# Nanobody Replacements Against a *Rickettsia bellii* Phage Connector Protein

A single arginine, flanked by leucine and isoleucine, is the most distinctive feature of this site: a positive charge on an otherwise greasy strand. The target is a phage gp6-like head-tail connector family protein from *Rickettsia bellii*, and the sequence shown may be one domain of it. The binder is a nanobody. All structures and outcomes given here are computed predictions; none is an experimental measurement.

Target sequence: MILGLIDAAITAAENFTKLNFISKQIKFVCNIYGKREFLLKYNPVLRILKVTKKFKDQENEITLDDYVIDQNILALTKSLNNEELTVEYISGYDKDNIPHAIKHGIMLHIAEMYDRQAQNCVGLSKEVKNLYLPYRNIRM

Starting binder sequence: QVQLVESGGGLVQAGGSLRLSCAASGFTVSLYNMAWYRQAPGKEREWVAAIRVGSGSTKYADSVKGRFTISRDNAKNTVYLQMNSLKPEDTAVYYCYVYVNGNYWGQGTQVTVSA

The two are predicted to dock like this:
Amino acid sequence: MILGLIDAAITAAENFTKLNFISKQIKFVCNIYGKREFLLKYNPVLRILKVTKKFKDQENEITLDDYVIDQNILALTKSLNNEELTVEYISGYDKDNIPHAIKHGIMLHIAEMYDRQAQNCVGLSKEVKNLYLPYRNIRM
Amino acid sequence: QVQLVESGGGLVQAGGSLRLSCAASGFTVSLYNMAWYRQAPGKEREWVAAIRVGSGSTKYADSVKGRFTISRDNAKNTVYLQMNSLKPEDTAVYYCYVYVNGNYWGQGTQVTVSA
Repeated sequence: MILGLIDAAITAAENFTKLNFISKQIKFVCNIYGKREFLLKYNPVLRILKVTKKFKDQENEITLDDYVIDQNILALTKSLNNEELTVEYISGYDKDNIPHAIKHGIMLHIAEMYDRQAQNCVGLSKEVKNLYLPYRNIRM
Repeated sequence: QVQLVESGGGLVQAGGSLRLSCAASGFTVSLYNMAWYRQAPGKEREWVAAIRVGSGSTKYADSVKGRFTISRDNAKNTVYLQMNSLKPEDTAVYYCYVYVNGNYWGQGTQVTVSA
């Protein structure tokens, strides 16, 4: 079924690039331990919904005055000790802003899988990989 | 494409008022945290006020609490900074800010407060 091929191609693009193209809400939780920079693992960061800190079961929301975002790193503007940081955010793209090369690669991958003569259609072709390579997130 | 355009700056005497506007395009202001920053000559850019996604709750720098009010008009997709009881130390370029898959700043609007 075409819908199943679409889902498979999107999943393959996401697995290869380590990016989310379909937006997802993420809850990232970590212990601060004196750190000031935190890598947000699910990329790209589309928008921040809420950032909170927790100490001894007291939870407080923090705002833009307490942190900055640089690419996929959240950096605190001041040190926080022995607290839990929670970042709720949206990872992905607005549907109108998905890169054209990604859209084209997904369409090409679907066509390649639909062609039953392609013996290794479960893997990405060189053409599809070349469309995705510039977007590959290698920080993992 | 995400775009922020500030307006409403100008020259005003101490004790006066100004209202800054930040017209946004390429995103819906109510879905994002929005903020105002300012930068005086020779100083680093500093945060002034923020308005939270959804609820619209607000937060202010101590130096402007009680004098400045951030608000938004979702129908006009615009964020405002009402500045009352202006002081010479409020003189700066004021910037609108949002994070939408990256950091976006407006071009800034000059506010000059004469003694």

The arginine is target R47. Around it lie target strand residues L46, I48, L49, E61, Y67 and I69, with loop residues such as T63, L64 and D65 alongside. The site therefore offers hydrophobic side chains, exposed backbone and a few charges.

In the starting model, binder CDR1 places Y32 against R47, with a hydrogen bond, while the N33 side chain bonds to the backbone of I48. In CDR2, R52 forms a salt bridge with E61, V53 packs against L49, and K59 pairs with D65. In CDR3, Y97 lies against L64, Y99 covers V45, L46 and I69 and bonds to the backbone of Q71, N101 pairs with L46 backbone to backbone, and the N103 side chain bonds to the backbone of I69. Framework residue W47 packs against D65. This design is the first baseline.

## Y99S

Consequence of Y99S: weakened binding, by prediction. The baseline keeps Y99. This CDR3 tyrosine spans target V45, L46 and I69 and bonds to the backbone of Q71. The model does not place S99 reliably, so its contacts cannot be read. Serine is polar but small, and probably cannot cover the same hydrophobic surface.

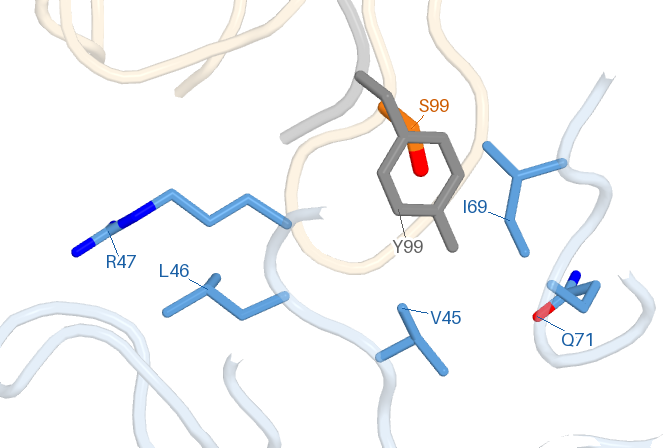
Close-up of Y99S, with the old side chain in gray, the new one in orange and target residues V45, L46, R47, I69 and Q71 in blue. Dashes in these pictures mark polar contacts in a single prediction; the discussion ignores those that don't recur across predictions.

## Y99L

If Y99L is engineered into this binder, the target is predicted to find it a looser partner. The baseline again stays as it was. The tyrosine being replaced is the one that packs on V45, L46 and I69 and reaches the Q71 backbone. Leucine is hydrophobic, but it has neither an aromatic ring nor a polar group, which may be why it falls short. Its position is modelled without confidence.

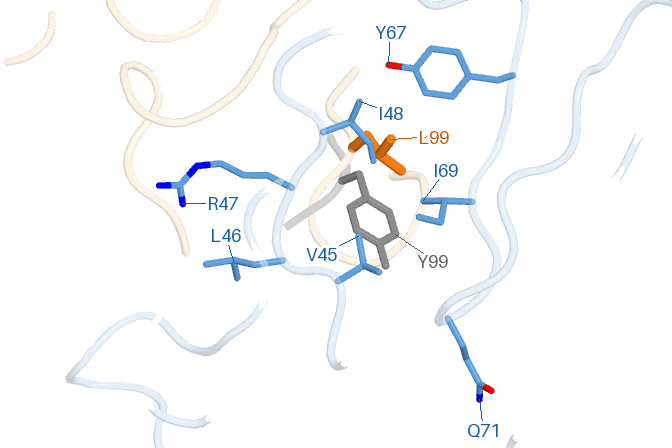
Close-up of Y99L with target residues V45, L46, R47, I48, Y67, I69 and Q71.

## Y32L

The interface with the target after Y32L is predicted to be less stable, and the candidate is set aside. In the baseline, CDR1 residue Y32 packs against target R47 and hydrogen-bonds to it. The pose of L32 is uncertain. Leucine cannot form a side-chain hydrogen bond, so the likely cost is the polar contact with the arginine.

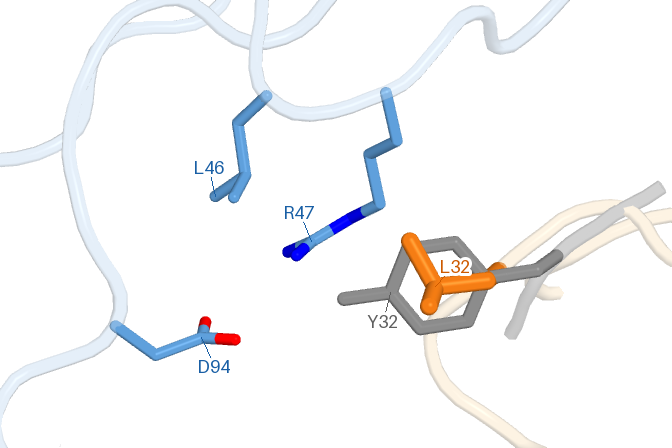
Close-up of Y32L with target residues L46, R47 and D94.

## N101E

Consequence of N101E: binding that is predicted to be weaker, leaving the baseline unchanged. CDR3 residue N101 packs against target L46 and pairs with it backbone to backbone. That pairing does not use the side chain, so glutamate does not remove it by chemistry alone. A plausible reason for the loss is the negative charge introduced beside a leucine, although E101 has no dependable placement.

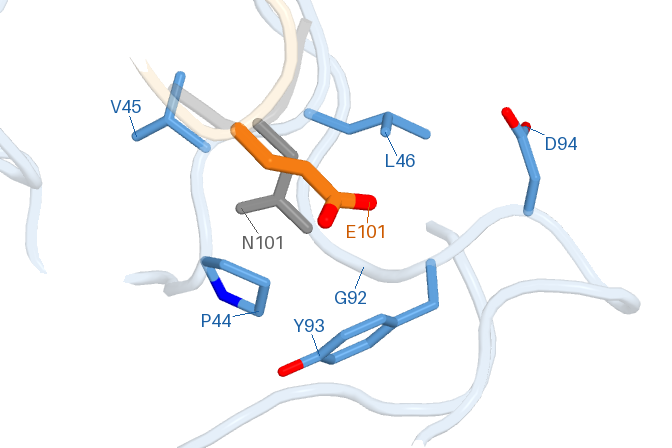
Close-up of N101E with target residues P44, V45, L46, G92, Y93 and D94.

## Y97F

If Y97F is engineered into this binder, the target is expected to find it a tighter partner. The gain is plain, and F97 enters the baseline. The replacement removes only a hydroxyl from a CDR3 side chain that packs on target L64. The model shows no consistent target contact for F97 in this candidate, so the contacts do not account for the improvement. Phenylalanine's lower polarity may suit a leucine neighbour better.

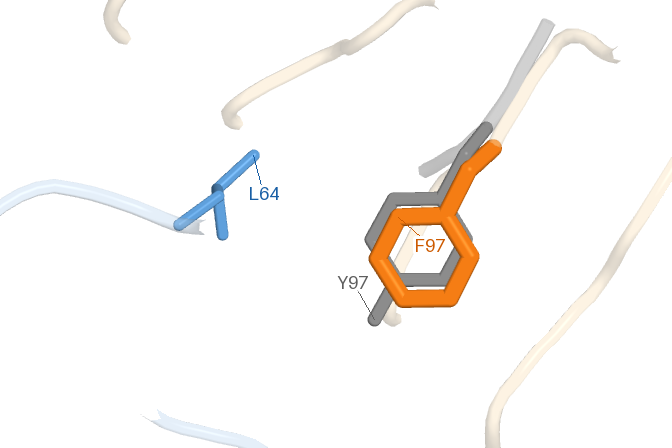
Close-up of Y97F with target residue L64.

## Y32L, on the F97 baseline

The interface with the target after Y32L is modelled as much less stable, and Y32 is retained. On this baseline the tyrosine hydrogen-bonds to both R47 and D94 of the target while packing against R47. L32 is again placed without confidence. Leucine can offer neither hydrogen bond, which probably matters here, where the tyrosine has two polar partners.

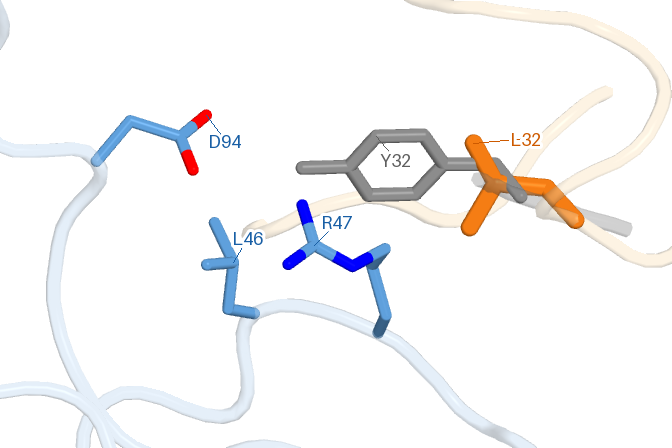
Close-up of Y32L on the newer baseline, with target residues L46, R47 and D94.

## A50Q

Consequence of A50Q: greatly strengthened binding, as predicted, and Q50 joins F97 in the baseline. A50, in CDR2, makes only marginal contact with target L64. Q50 packs against T63 and L64, and its side chain hydrogen-bonds to the L64 backbone. Nearby, binder Y37 also gains a bond to the L64 backbone, and binder W47 now packs on T63 and L64. The longer, polar side chain plausibly fills space that alanine leaves open while satisfying exposed backbone.

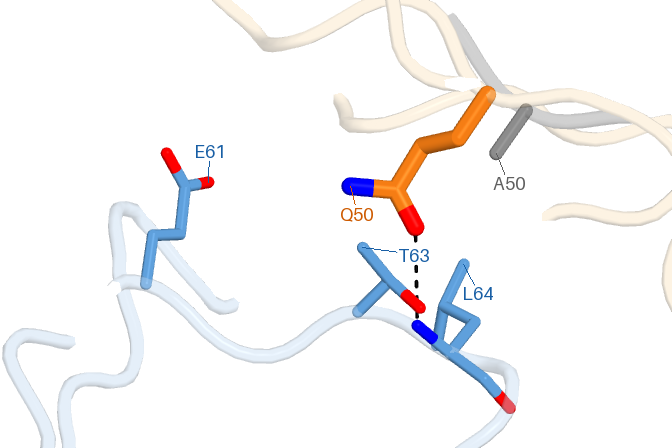
Close-up of A50Q with target residues E61, T63 and L64.

## N103S

If N103S is engineered into this binder, the target is predicted to find it a looser partner. The baseline keeps N103, a CDR3 residue whose side chain hydrogen-bonds to the backbone of target I69. With serine, that bond disappears and only slight contact with I69 remains. Serine is also polar, so its shorter reach is the likelier problem.

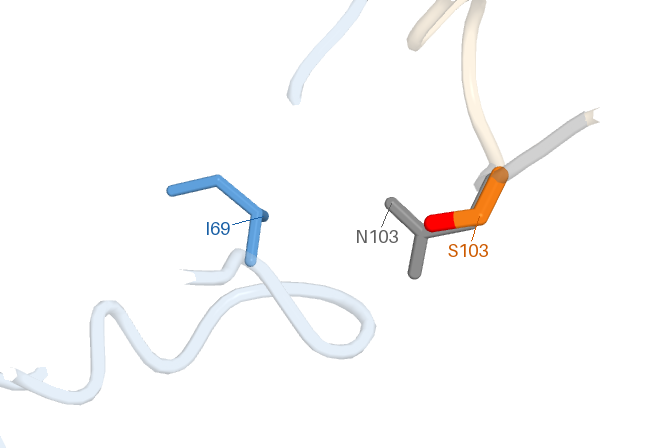
Close-up of N103S with target residue I69.

## N33K

The interface with the target after N33K is predicted to be far less stable, so the candidate is not carried forward. The CDR1 asparagine bonds to the backbone of target I48. K33 gives that up, packing on L64 and hydrogen-bonding to Y67 instead. Binder Q50 loses its packing on L64, and binder R52 its packing on target K50. The new contacts evidently do not compensate, perhaps because a long charged side chain crowds its neighbours.

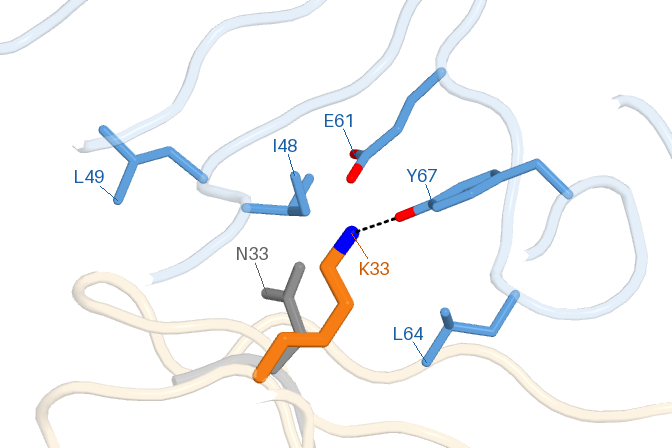
Close-up of N33K with target residues I48, L49, E61, L64 and Y67.

## V100Y

Consequence of V100Y: preserved binding, according to the prediction. With no gain, V100 stays in the baseline. This CDR3 valine has little contact with target L46. Y100 packs on L46 and D94 and hydrogen-bonds to D94 and N97. The contacts alone would suggest a benefit, and they do not explain its absence.

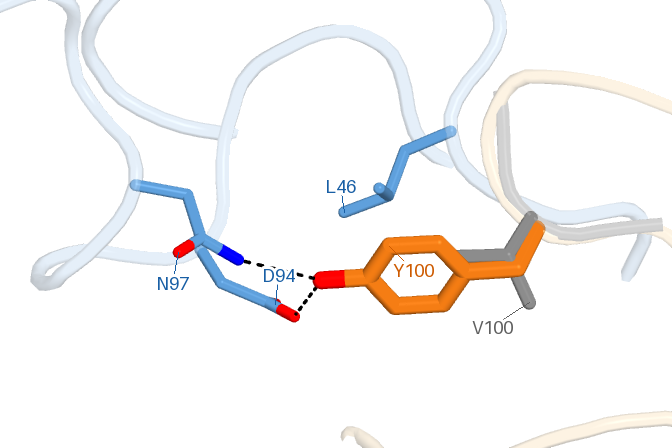
Close-up of V100Y with target residues L46, D94 and N97.

## K59H

If K59H is engineered into this binder, the target is expected to find it an essentially unchanged partner, and the baseline retains K59. In the current model this CDR2 lysine packs on target E61 and T63, without the D65 salt bridge seen at the start. H59 keeps the T63 packing and loses the E61 contact. That contact therefore seems to contribute little.

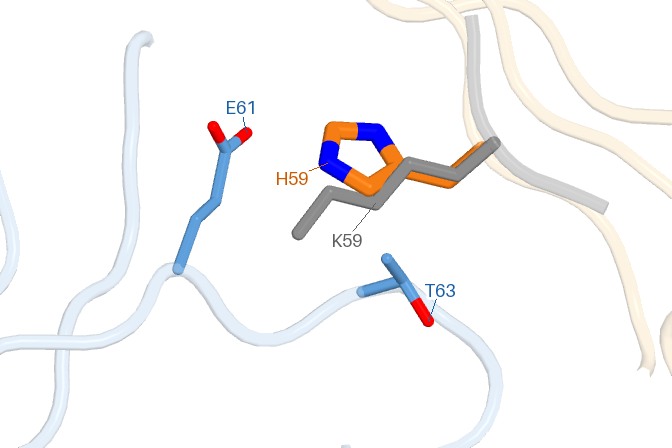
Close-up of K59H with target residues E61 and T63.

## N33F

The interface with the target after N33F is modelled as far less stable, and N33 remains in place. Phenylalanine packs on target I48 and L49, but the asparagine's bond to the I48 backbone is gone. Binder R52 also loses its packing on target K50. Phenylalanine's side chain cannot hydrogen-bond, so added hydrophobic contact probably fails to repay the polar loss.

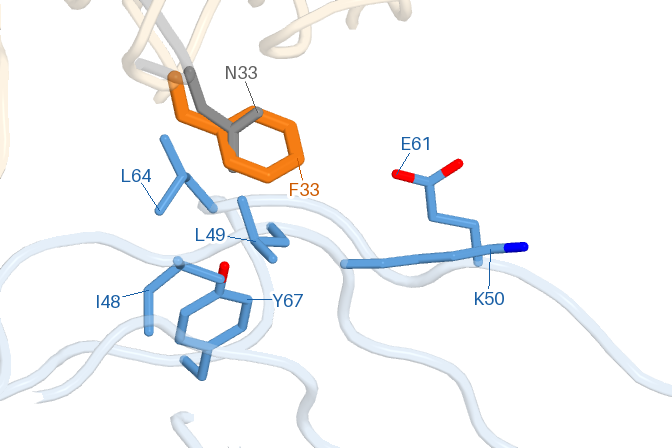
Close-up of N33F with target residues I48, L49, K50, E61, L64 and Y67.

## F97D

Consequence of F97D: severely weakened binding, by prediction, with F97 kept in the baseline. F97 now packs on target L64. D97 has no trustworthy placement, but its chemistry is a clear mismatch: a small, charged side chain replaces a large hydrophobic one beside a leucine.

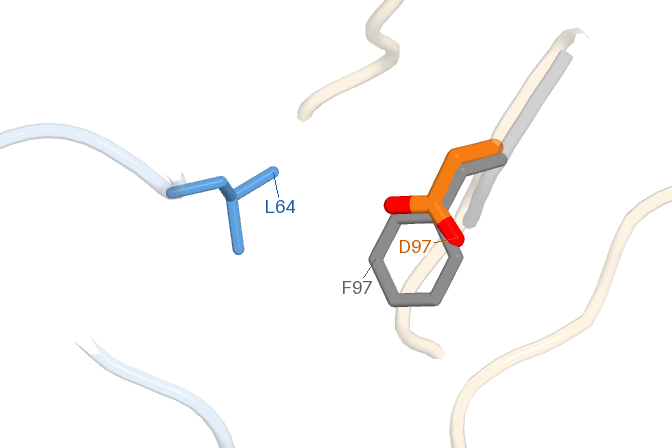
Close-up of F97D, the variant laid onto the earlier design's pose, with target residue L64.

## Y99E

If Y99E is engineered into this binder, the target is predicted to find it a much looser partner. Y99 is retained. In the baseline it packs on target V45, L46 and I69 and bonds to the backbone of V45 and Q71. E99 shifts to I48, L64, Y67 and I69, with a hydrogen bond to Y67. Binder N33 and R52 gain contacts, while Y37 loses its L64 backbone bond and W47 its L64 packing. A negative charge among hydrophobic residues is a likely cost.

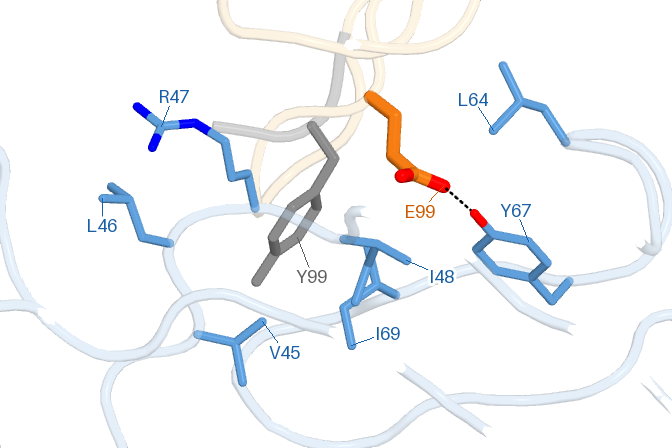
Close-up of Y99E with target residues V45, L46, R47, I48, L64, Y67 and I69.

## R52N

The interface with the target after R52N is predicted to be more stable, a plain gain, and N52 enters the baseline. The CDR2 arginine forms a salt bridge with target E61 but also sits close to K50, which carries the same charge. N52 is neutral and hydrogen-bonds to E61. Relief from the repulsion may outweigh the lost salt bridge.

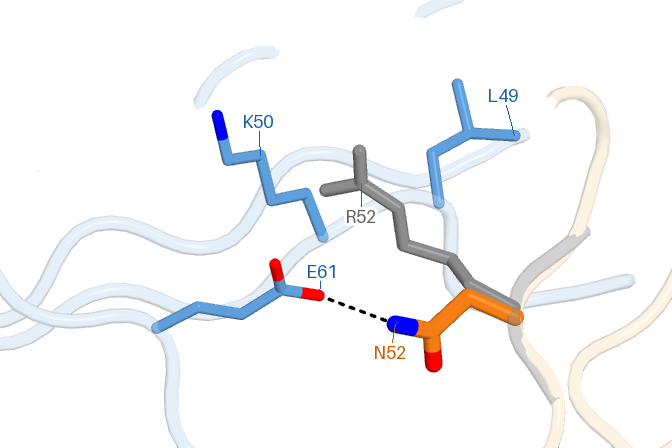
Close-up of R52N with target residues L49, K50 and E61.

## Final design

The R52N candidate is the overall best. It carries Y97F, A50Q and R52N, and is predicted to be far better than the starting design, though its modelled interface is only moderately confident.

Final binder sequence: QVQLVESGGGLVQAGGSLRLSCAASGFTVSLYNMAWYRQAPGKEREWVAQINVGSGSTKYADSVKGRFTISRDNAKNTVYLQMNSLKPEDTAVYYCFVYVNGNYWGQGTQVTVSA

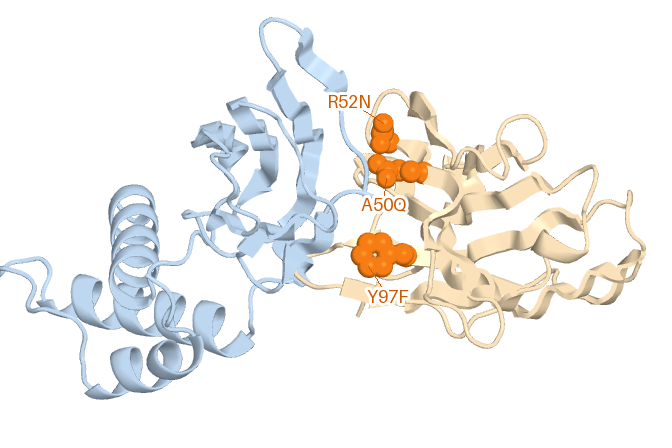
The whole final complex, with the target in pale blue, the binder in pale orange and the side chains that differ from the start as orange spheres.

## What this target wants from a binder

The predictions favor a binder that combines hydrophobic cover with side chains able to hydrogen-bond to exposed backbone. In CDR3, position 99 favors tyrosine: serine, leucine and glutamate all fare worse, so neither polarity nor grease alone suffices. Position 97, beside L64, favors phenylalanine over tyrosine and strongly disfavors aspartate. Position 103 favors asparagine over the shorter serine. Position 101 favors asparagine over glutamate, for reasons that remain uncertain, and position 100 tolerates valine or tyrosine.

In CDR1, Y32 suits the R47 and D94 region better than leucine on both baselines tested. N33 should keep its bond to the I48 backbone, since neither lysine nor phenylalanine makes up for losing it.

In CDR2, glutamine at position 50 is favored over alanine for reaching T63 and L64. Position 52 favors neutral asparagine, which still engages E61 without a positive charge near K50. Position 59 accepts lysine or histidine. The main things to avoid are acidic side chains at the CDR3 positions where they were tried, and new contacts bought by giving up an established backbone hydrogen bond.